Q: The target is an S1 family peptidase from Pseudomonas: MKTAQILTLVCLIAGPACATEAPRPADHPQGQGTFMEQQPDIGPLVERLRRENRKRLAGLYFEEPNRLVVRLVGETPVETQTHRVGGHRVEVVFRPGATHTYAKLTEALEKGDRDINRLLPSAHGRYVDERTGEVVVAVRPGAPVTDAQRTELERTLGVPVRIEVEEPAVLQRLK

The starting minibinder is: MIEEYELEESPDGAQARLRFKEPGRPPLSIQVEGPDITPKVAKKILKEFERRLKEGLSSPAELARMRLLVDVD

Here is the predicted structure of the unmutated complex.
């Protein structure tokens, strides 16, 4: 009898502490716990913001659970917006003055895939950092990486490049 | 929803390169290392990564170093 078809996926993050301190709230056990456990689905708002600002969009990221930052190319300011999502207030702050659009960054990454493979064959991750407007290439600790390689990638891709030294993501079995 | 993943063997064991296939999204590519990453497991990981990105629970950098627990028993 072979019955091991149950797949349980649990994601562990070695990053920010806000998700790791669940059982020790300050001194408000009921209100704070309830609020944290009932986070609204903000996905539709994010999709709308990306669509409506597509022309100037440089990046979109969460500064806090209820505050979205939208980075924009160009200097024209945009007023802060307040939205209601599932009964929660979500603030959207616009920050002009970015250099490259999200479209430019993603195009550079997509078209630069071959150059990244050539210059950094051991890279285990590549993505756009929407907070900084950089193409990030992740490599293992101890990988032979030089500033000349980063500089050549920046020249070839036409956007800022950061090489991140980090262990790759790891899948572990519970048994 | 989960459109594309890539399996790639390494000298150190099984691994998978995971990539989103969505119009207008970057070609995010993240290698996940671990035992026997089947297509079913890879799709589950990609679905969870997509959810975490959309809901603001994770950044691409956090996903790139994430430790995942799976019960395949």
């Amino acid at each position: 009898m072979k019955t091991a078809q149950i797949l349980t996926l649990v994601c562990l993050i070695a990053g920010p502490a806000c998700a790791t301190e669940a059982p020790r709230p300050a001194d408000h056990p009921q209100g704070q716990g309830t609020f944290m456990e009932q986070q609204p689905d903000i996905g539709p708002l994010v999709e709308r913001l990306r669509r409506e600002n597509r022309k100037r969009l440089a990046g979109l990221y969460f500064e806090e659970p209820n505050r979205l930052v939208v980075r924009l190319v160009g200097e024209t300011p945009v007023e802060t917006q307040t939205h209601r999502v599932g009964g929660h207030r979500v603030e959207v702050v616009f920050r002009p003055g970015a250099t490259h659009t999200y479209a430019k960054l993603t195009e550079a990454l997509e078209k630069g895939d071959r150059d990244i493979n050539r210059l950094l064959p051991s890279a285990h991750g590549r993505y756009v950092d929407e907070r900084t407007g950089e193409v990030v290439v992740a490599v293992r600790p101890g990988a032979p990486v030089t500033d000349a390689q980063r500089t050549e990638l920046e020249r070839t891709l036409g956007v800022p490049v950061r090489i991140e030294v980090e262990e790759p993501a790891v899948l572990q079995r519970l048994k | 929803m989960i459109e594309e993943y890539e399996l790639e063997e390494s000298p150190d064991g099984a691994q998978a390169r995971l990539r989103f296939k969505e119009p207008g999204r970057p070609p995010l590519s993240i290698q996940v290392e671990g035992p026997d990453i089947t297509p079913k497991v890879a799709k589950k990981i990609l679905k969870e990564f997509e959810r975490r990105l959309k809901e603001g629970l994770s950044s691409p950098a956090e996903l790139a170093r994430m430790r995942l627990l799976v019960d395949v028993d």

A: Every structure and binding effect discussed here is computed, and none is measured.

Q: The first trial gives the binder valine in place of Pro27, phenylalanine in place of Pro60 and threonine in place of Asp71. Pro27 rests on target Leu109 and Glu110, and Pro60 on target Tyr127. Asp71 touches target Leu174 and pairs its backbone with target Thr8. What happens?

A: The variant ranks far worse, with no reliable binding pose, so the starting design remains the parent. Losing rigid prolines may loosen the binder, but no single mutation can be blamed.

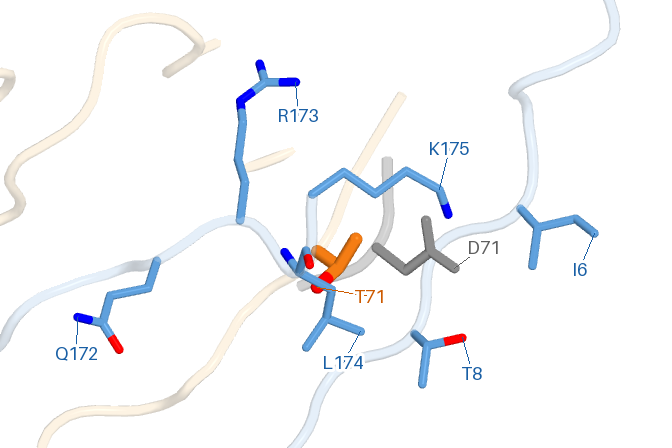
Threonine in place of Asp71, overlaid on the parent's pose near target Thr8 and Leu174, with the old side chain gray, the new one orange and the target blue. The close-ups each come from a single predicted structure, whose polar contacts are dashed; a bond that most other predictions lack is treated as absent in the text.

Q: What about tyrosine in place of Arg52 and lysine in place of Glu62? These helical residues touch target Cys11 and Ile13, respectively.

A: The pair is predicted to be strongly deleterious, and its placement is uncertain. Both mutations make the site's chemistry very different, but contacts with uncharged residues do little to explain the loss.

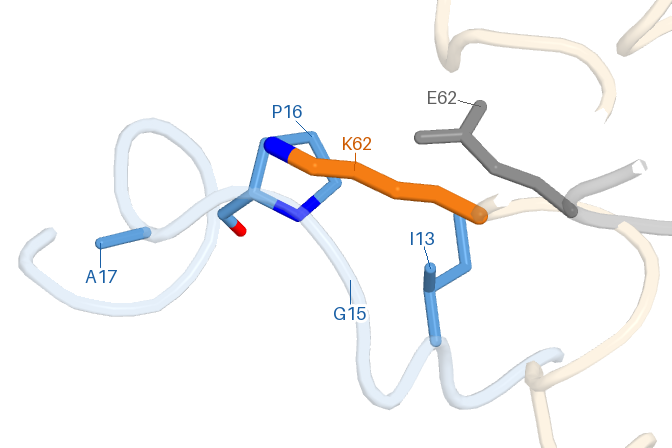
Lysine in place of Glu62, overlaid on the parent's pose near target Ile13 and Pro16.

Q: Ser58 sits in a binder loop with no consistent target contact. How does aspartate in place of Ser58 fare?

A: It ranks far worse and yields no dependable pose. Contacts do not explain this; perhaps the serine helps shape the loop between the helices.

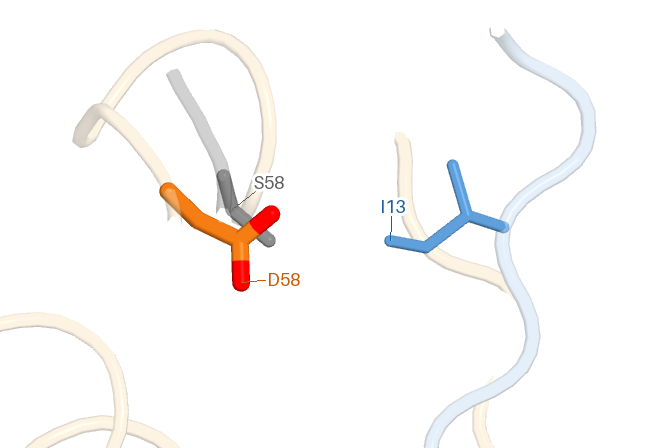
Aspartate in place of Ser58, overlaid on the parent's pose near target Ile13.

Q: Next come asparagine in place of Glu48, lysine in place of Glu62 and serine in place of Arg67. Glu48 lies against target Leu9 and Cys11, Glu62 meets target Ile13, and Arg67 shares a backbone hydrogen bond with target Leu12.

A: The prediction is strongly deleterious, with no trustworthy pose. Lys62 recurs from an earlier loss, which makes it suspect, although it is never tested alone.

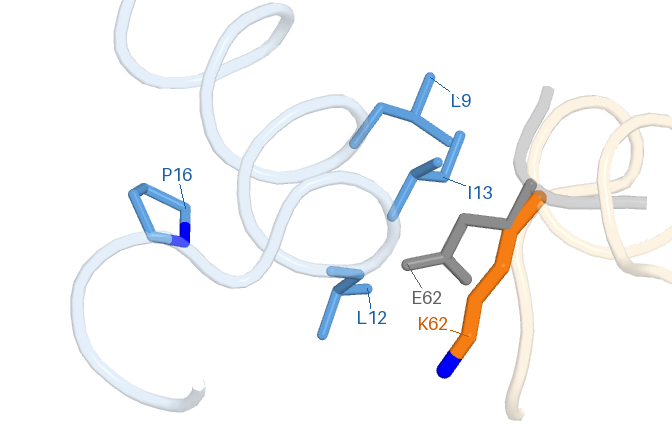
Lysine in place of Glu62, with target Leu12, Ile13 and Pro16.

Q: Suppose we take aspartate in place of Glu48, phenylalanine in place of Arg65 and methionine in place of Leu69. Besides Glu48's contacts, Arg65 touches target Glu166, while Leu69 pairs with target Val10 and nestles against target Leu12, Gln172 and Leu174.

A: This ranks far worse, and the complex is poorly defined. Shortening residue 48 again, or removing a positive charge beside a target glutamate, could contribute.

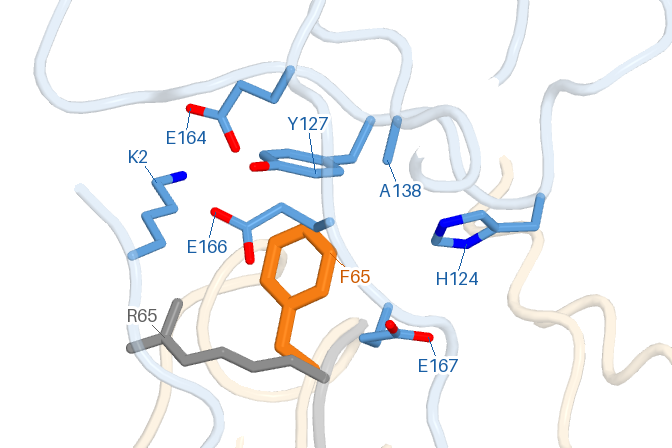
Phenylalanine in place of Arg65, near target Tyr127 and Glu166.

Q: And threonine in place of Val32, tyrosine in place of Arg52 and proline in place of Ala61? The originals contact target Ala169, Cys11 and Tyr127, respectively.

A: Together they are predicted to be highly deleterious, leaving the pose unresolved. Proline may distort the second helix, though Tyr52 also appears in an earlier loss.

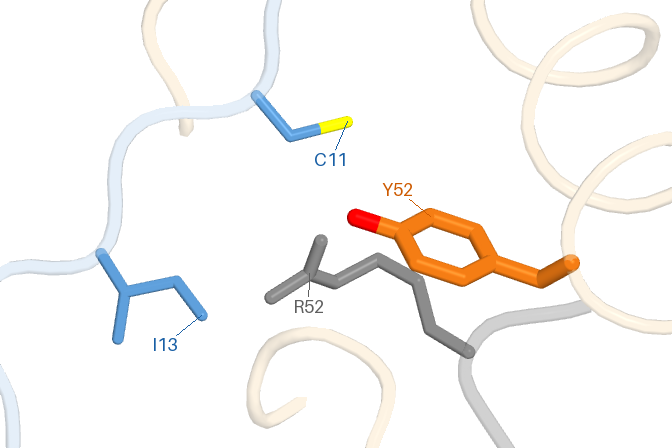
Tyrosine in place of Arg52, overlaid on the parent's pose near target Cys11 and Ile13.

Q: Consider aspartate in place of Pro35, leucine in place of Asp36 and asparagine in place of Asp71. The two loop residues graze target Arg173, Pro35 also brushes target Leu171, and Asp71 runs alongside target Thr8 and Leu174.

A: The design ranks far worse, with no convincing placement. Both variants that neutralize Asp71 lose, but the reshaped loop could equally be responsible here.

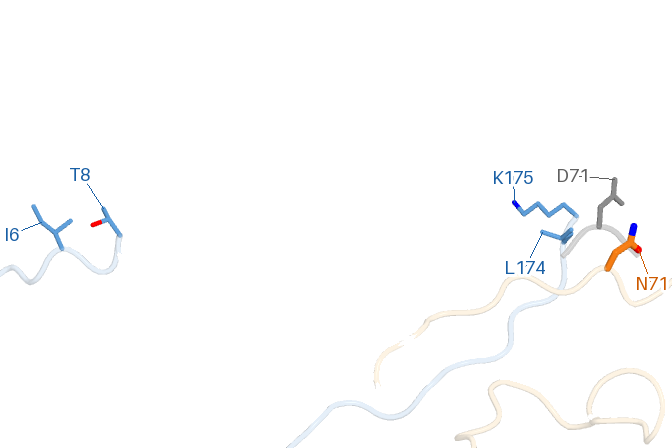
Asparagine in place of Asp71, with target Thr8, Leu174 and Lys175.

Q: What of valine in place of Arg25, phenylalanine in place of Glu33 and leucine in place of Ala64? Arg25 has no lasting target partner. Glu33 forms a salt bridge with target Arg140, touches target Pro168 and makes backbone bonds to target Ala169 and Leu171. Ala64 also bonds to that alanine's backbone.

A: This ranks worse. Phe33 keeps the backbone bonds and Pro168 contact but cannot form the salt bridge. Leu64 reaches target Tyr127 while losing its backbone bond, and binder Lys44 loses contacts with target Leu7 and Leu9. The added hydrophobic contact probably cannot offset the lost polar ones.

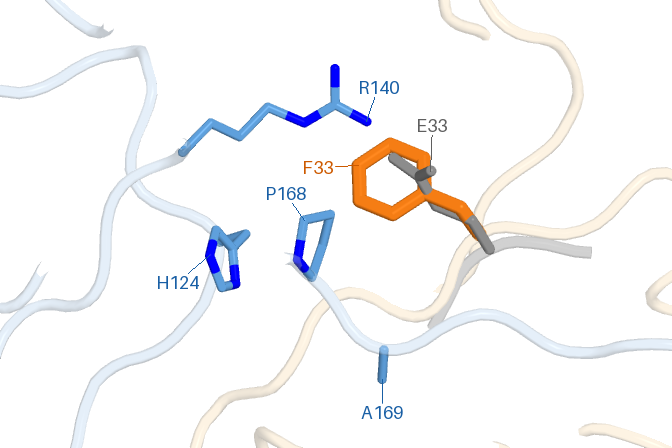
Phenylalanine in place of Glu33, near target Arg140 and Pro168.

Q: Leu63, in the binder's second helix, only skims target Ala169. Does arginine in place of Leu63 matter?

A: It is predicted to be strongly deleterious, and no reliable pose emerges. So faint a contact explains little; the leucine may instead support the binder's own core.

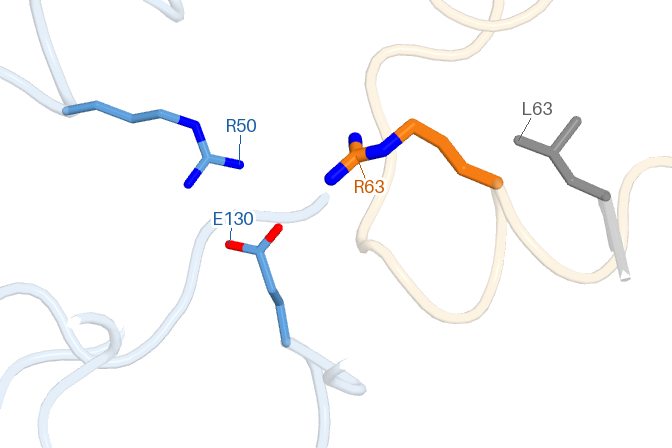
Arginine in place of Leu63, overlaid on the parent's pose near target Arg50 and Glu130.

Q: How about arginine in place of Pro27, which rests on target Leu109 and Glu110, with isoleucine in place of Arg67, whose backbone bonds to target Leu12?

A: The prediction is neutral, so the parent stays. Arg27 trades the proline's packing for a salt bridge with target Glu110, and Ile67 trades the backbone bond for contact with target Gln172. Gains and losses plausibly cancel.

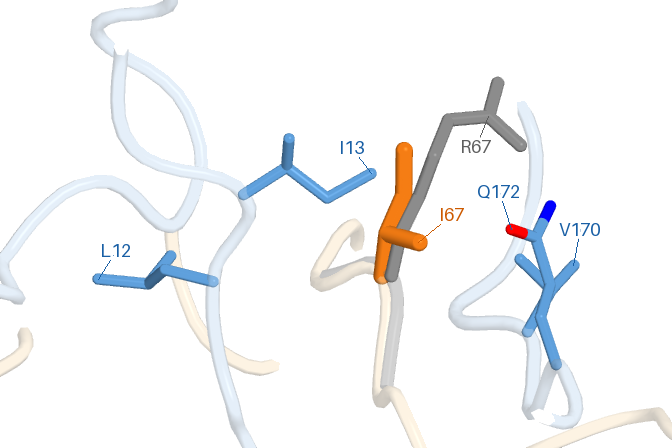
Isoleucine in place of Arg67, with target Leu12, Val170 and Gln172.

Q: Now take tyrosine in place of Pro26, methionine in place of Glu33 and methionine in place of Ala61. Pro26 sits against target Tyr102 and Thr106, Glu33 pairs with target Arg140, and Ala61 meets target Tyr127.

A: The combination ranks far worse, without a credible pose. Methionine, like phenylalanine, cannot supply the salt bridge, and the two bulkier residues elsewhere may crowd the surface.

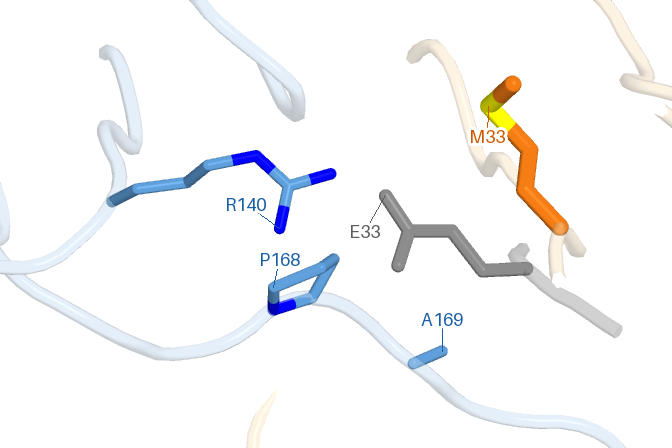
Methionine in place of Glu33, overlaid on the parent's pose near target Arg140 and Pro168.

Q: What follows from isoleucine in place of Leu28, glutamate in place of Ser29 and alanine in place of Met66? Leu28 touches target Tyr127, and Ser29 lies against target Arg126, backbone bonded to backbone. Met66 contacts target Cys11 and bonds to the backbone of target Val170.

A: The set is predicted to be beneficial and becomes the parent. Glu29 keeps its backbone bond and adds a salt bridge to target Arg126, despite the like charge of target Asp113 nearby. Ile28 still touches Tyr127, while Ala66 keeps its backbone bond but leaves Cys11. Binder Arg25 and Pro26 gain contacts with target Tyr102 and Val128, respectively. The salt bridge is a likely contributor, though it is not isolated.

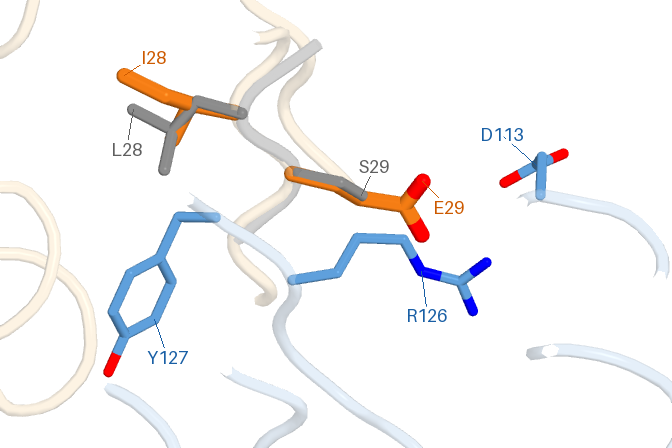
Glutamate in place of Ser29 and isoleucine in place of Leu28, with target Asp113, Arg126 and Tyr127.

Q: Next are serine in place of Lys54 and isoleucine in place of Ala64. In this parent, Lys54 just brushes target Gly43, while Ala64 touches target Tyr127 and bonds to the backbone of target Ala169.

A: This ranks better, and both mutations carry forward. Ser54 remains marginal, but Ile64 keeps the backbone bond and spreads across target Gly125, Tyr127 and Ala138, probably filling space that alanine leaves open. The earlier leucine loses that bond, so shape may matter, although its companion mutations cloud the comparison.

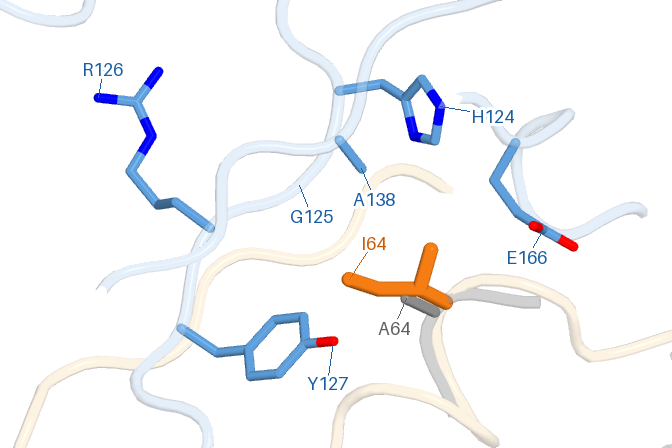
Isoleucine in place of Ala64, with target Gly125, Tyr127 and Ala138.

Q: What about alanine in place of Gly24, leucine in place of Gln31 and asparagine in place of Phe49? Gly24 grazes target Tyr102 and Thr106, and Phe49 grazes target Cys11. Gln31 leans on target His124 and makes backbone bonds to it and target Ala169.

A: These are predicted to be strongly deleterious, with the pose left uncertain. Asparagine may weaken the binder's core where phenylalanine sat, but the other mutations could also contribute.

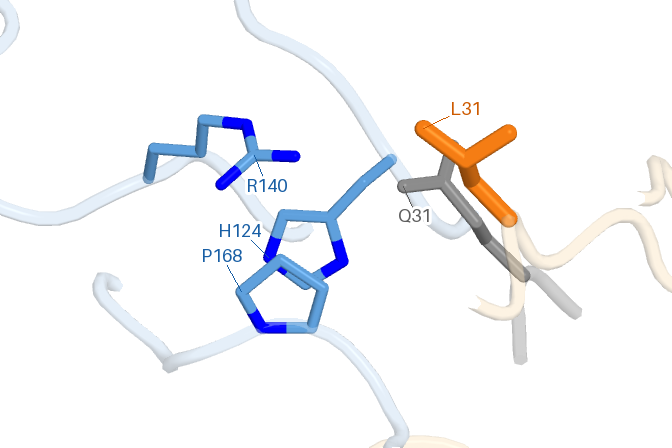
Leucine in place of Gln31, near target His124, Arg140 and Pro168.

Q: And asparagine in place of Gln31 alone, at that same position against target His124 and Ala169?

A: It ranks better and becomes the parent. Asn31 retains the packing and backbone bond with His124 but loses the bond to Ala169. The contacts do not explain the gain; a shorter polar side chain may simply fit more easily.

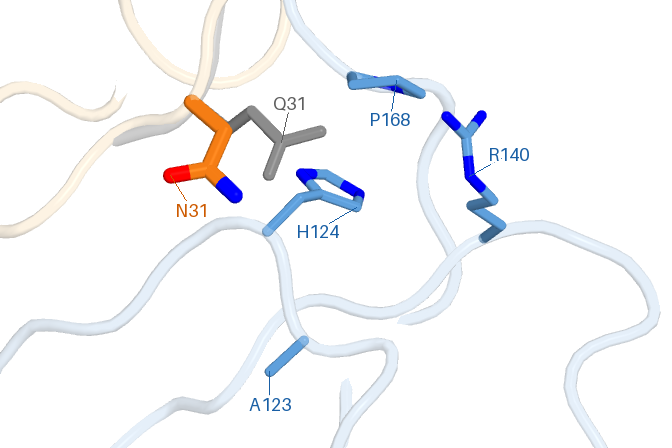
Asparagine in place of Gln31, with target Ala123 and His124.

Q: How does valine in place of Ala66 do? The alanine's backbone bonds to target Val170.

A: It is predicted to be deleterious and is dropped. That bond survives, but binder Ile64 loses contact with target Gly125, binder Glu62 with target Ile13, and binder Lys44 its hydrogen bond to target Leu7. Branching beside the backbone may shift the neighboring residues.

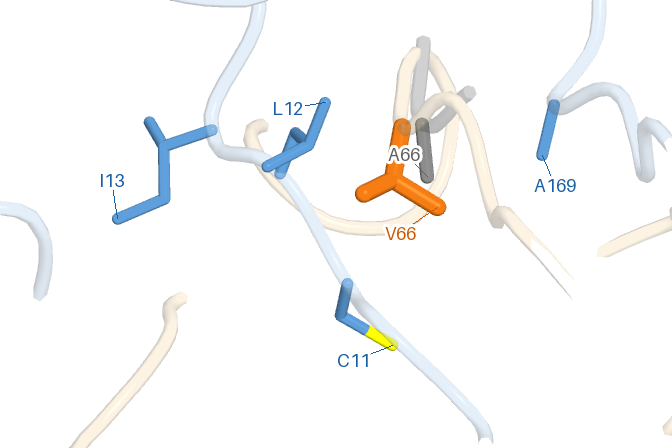
Valine in place of Ala66, near target Cys11, Leu12 and Ile13.

Q: Which design comes out best overall?

A: The one carrying Ile28, Glu29, Asn31, Ser54, Ile64 and Ala66. It ranks far better than the start, with a confidently predicted interface: MIEEYELEESPDGAQARLRFKEPGRPPIEINVEGPDITPKVAKKILKEFERRLSEGLSSPAELIRARLLVDVD

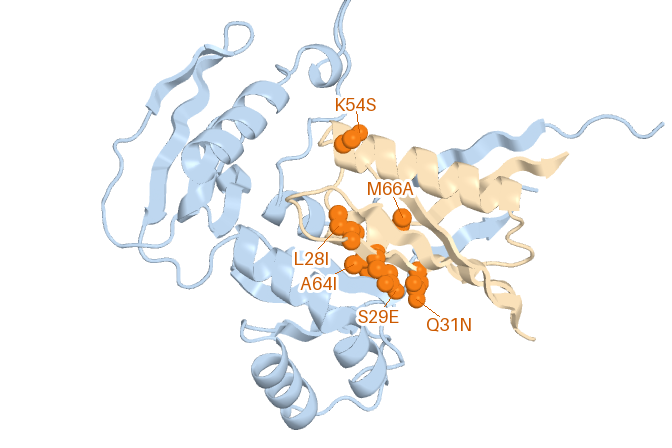
The final complex, with the target pale blue, the binder pale orange and the changed side chains as orange spheres.

Q: What does this target want from a binder?

A: The predictions favor backbone pairing along two binder strands: residues 29 to 33 against target His124, Arg126, Ala169 and Leu171, and residues 66 to 71 between the target's Thr8 to Leu12 and Val170 to Leu174 stretches. Hydrophobic Leu68, Leu69 and Val70 on the binder cover the leucines there.

They also favor acidic side chains at binder positions 29 and 33, facing target Arg126 and Arg140, and a short amide at 31. Isoleucine suits position 64 beside target Tyr127, and alanine suits 66.

They disfavor aspartate at 58, arginine at 63 and valine at 66, each tested alone. Replacing Glu33, Glu48 or Asp71, or introducing Tyr52 or Lys62, also looks risky, although that evidence comes only from combined mutations.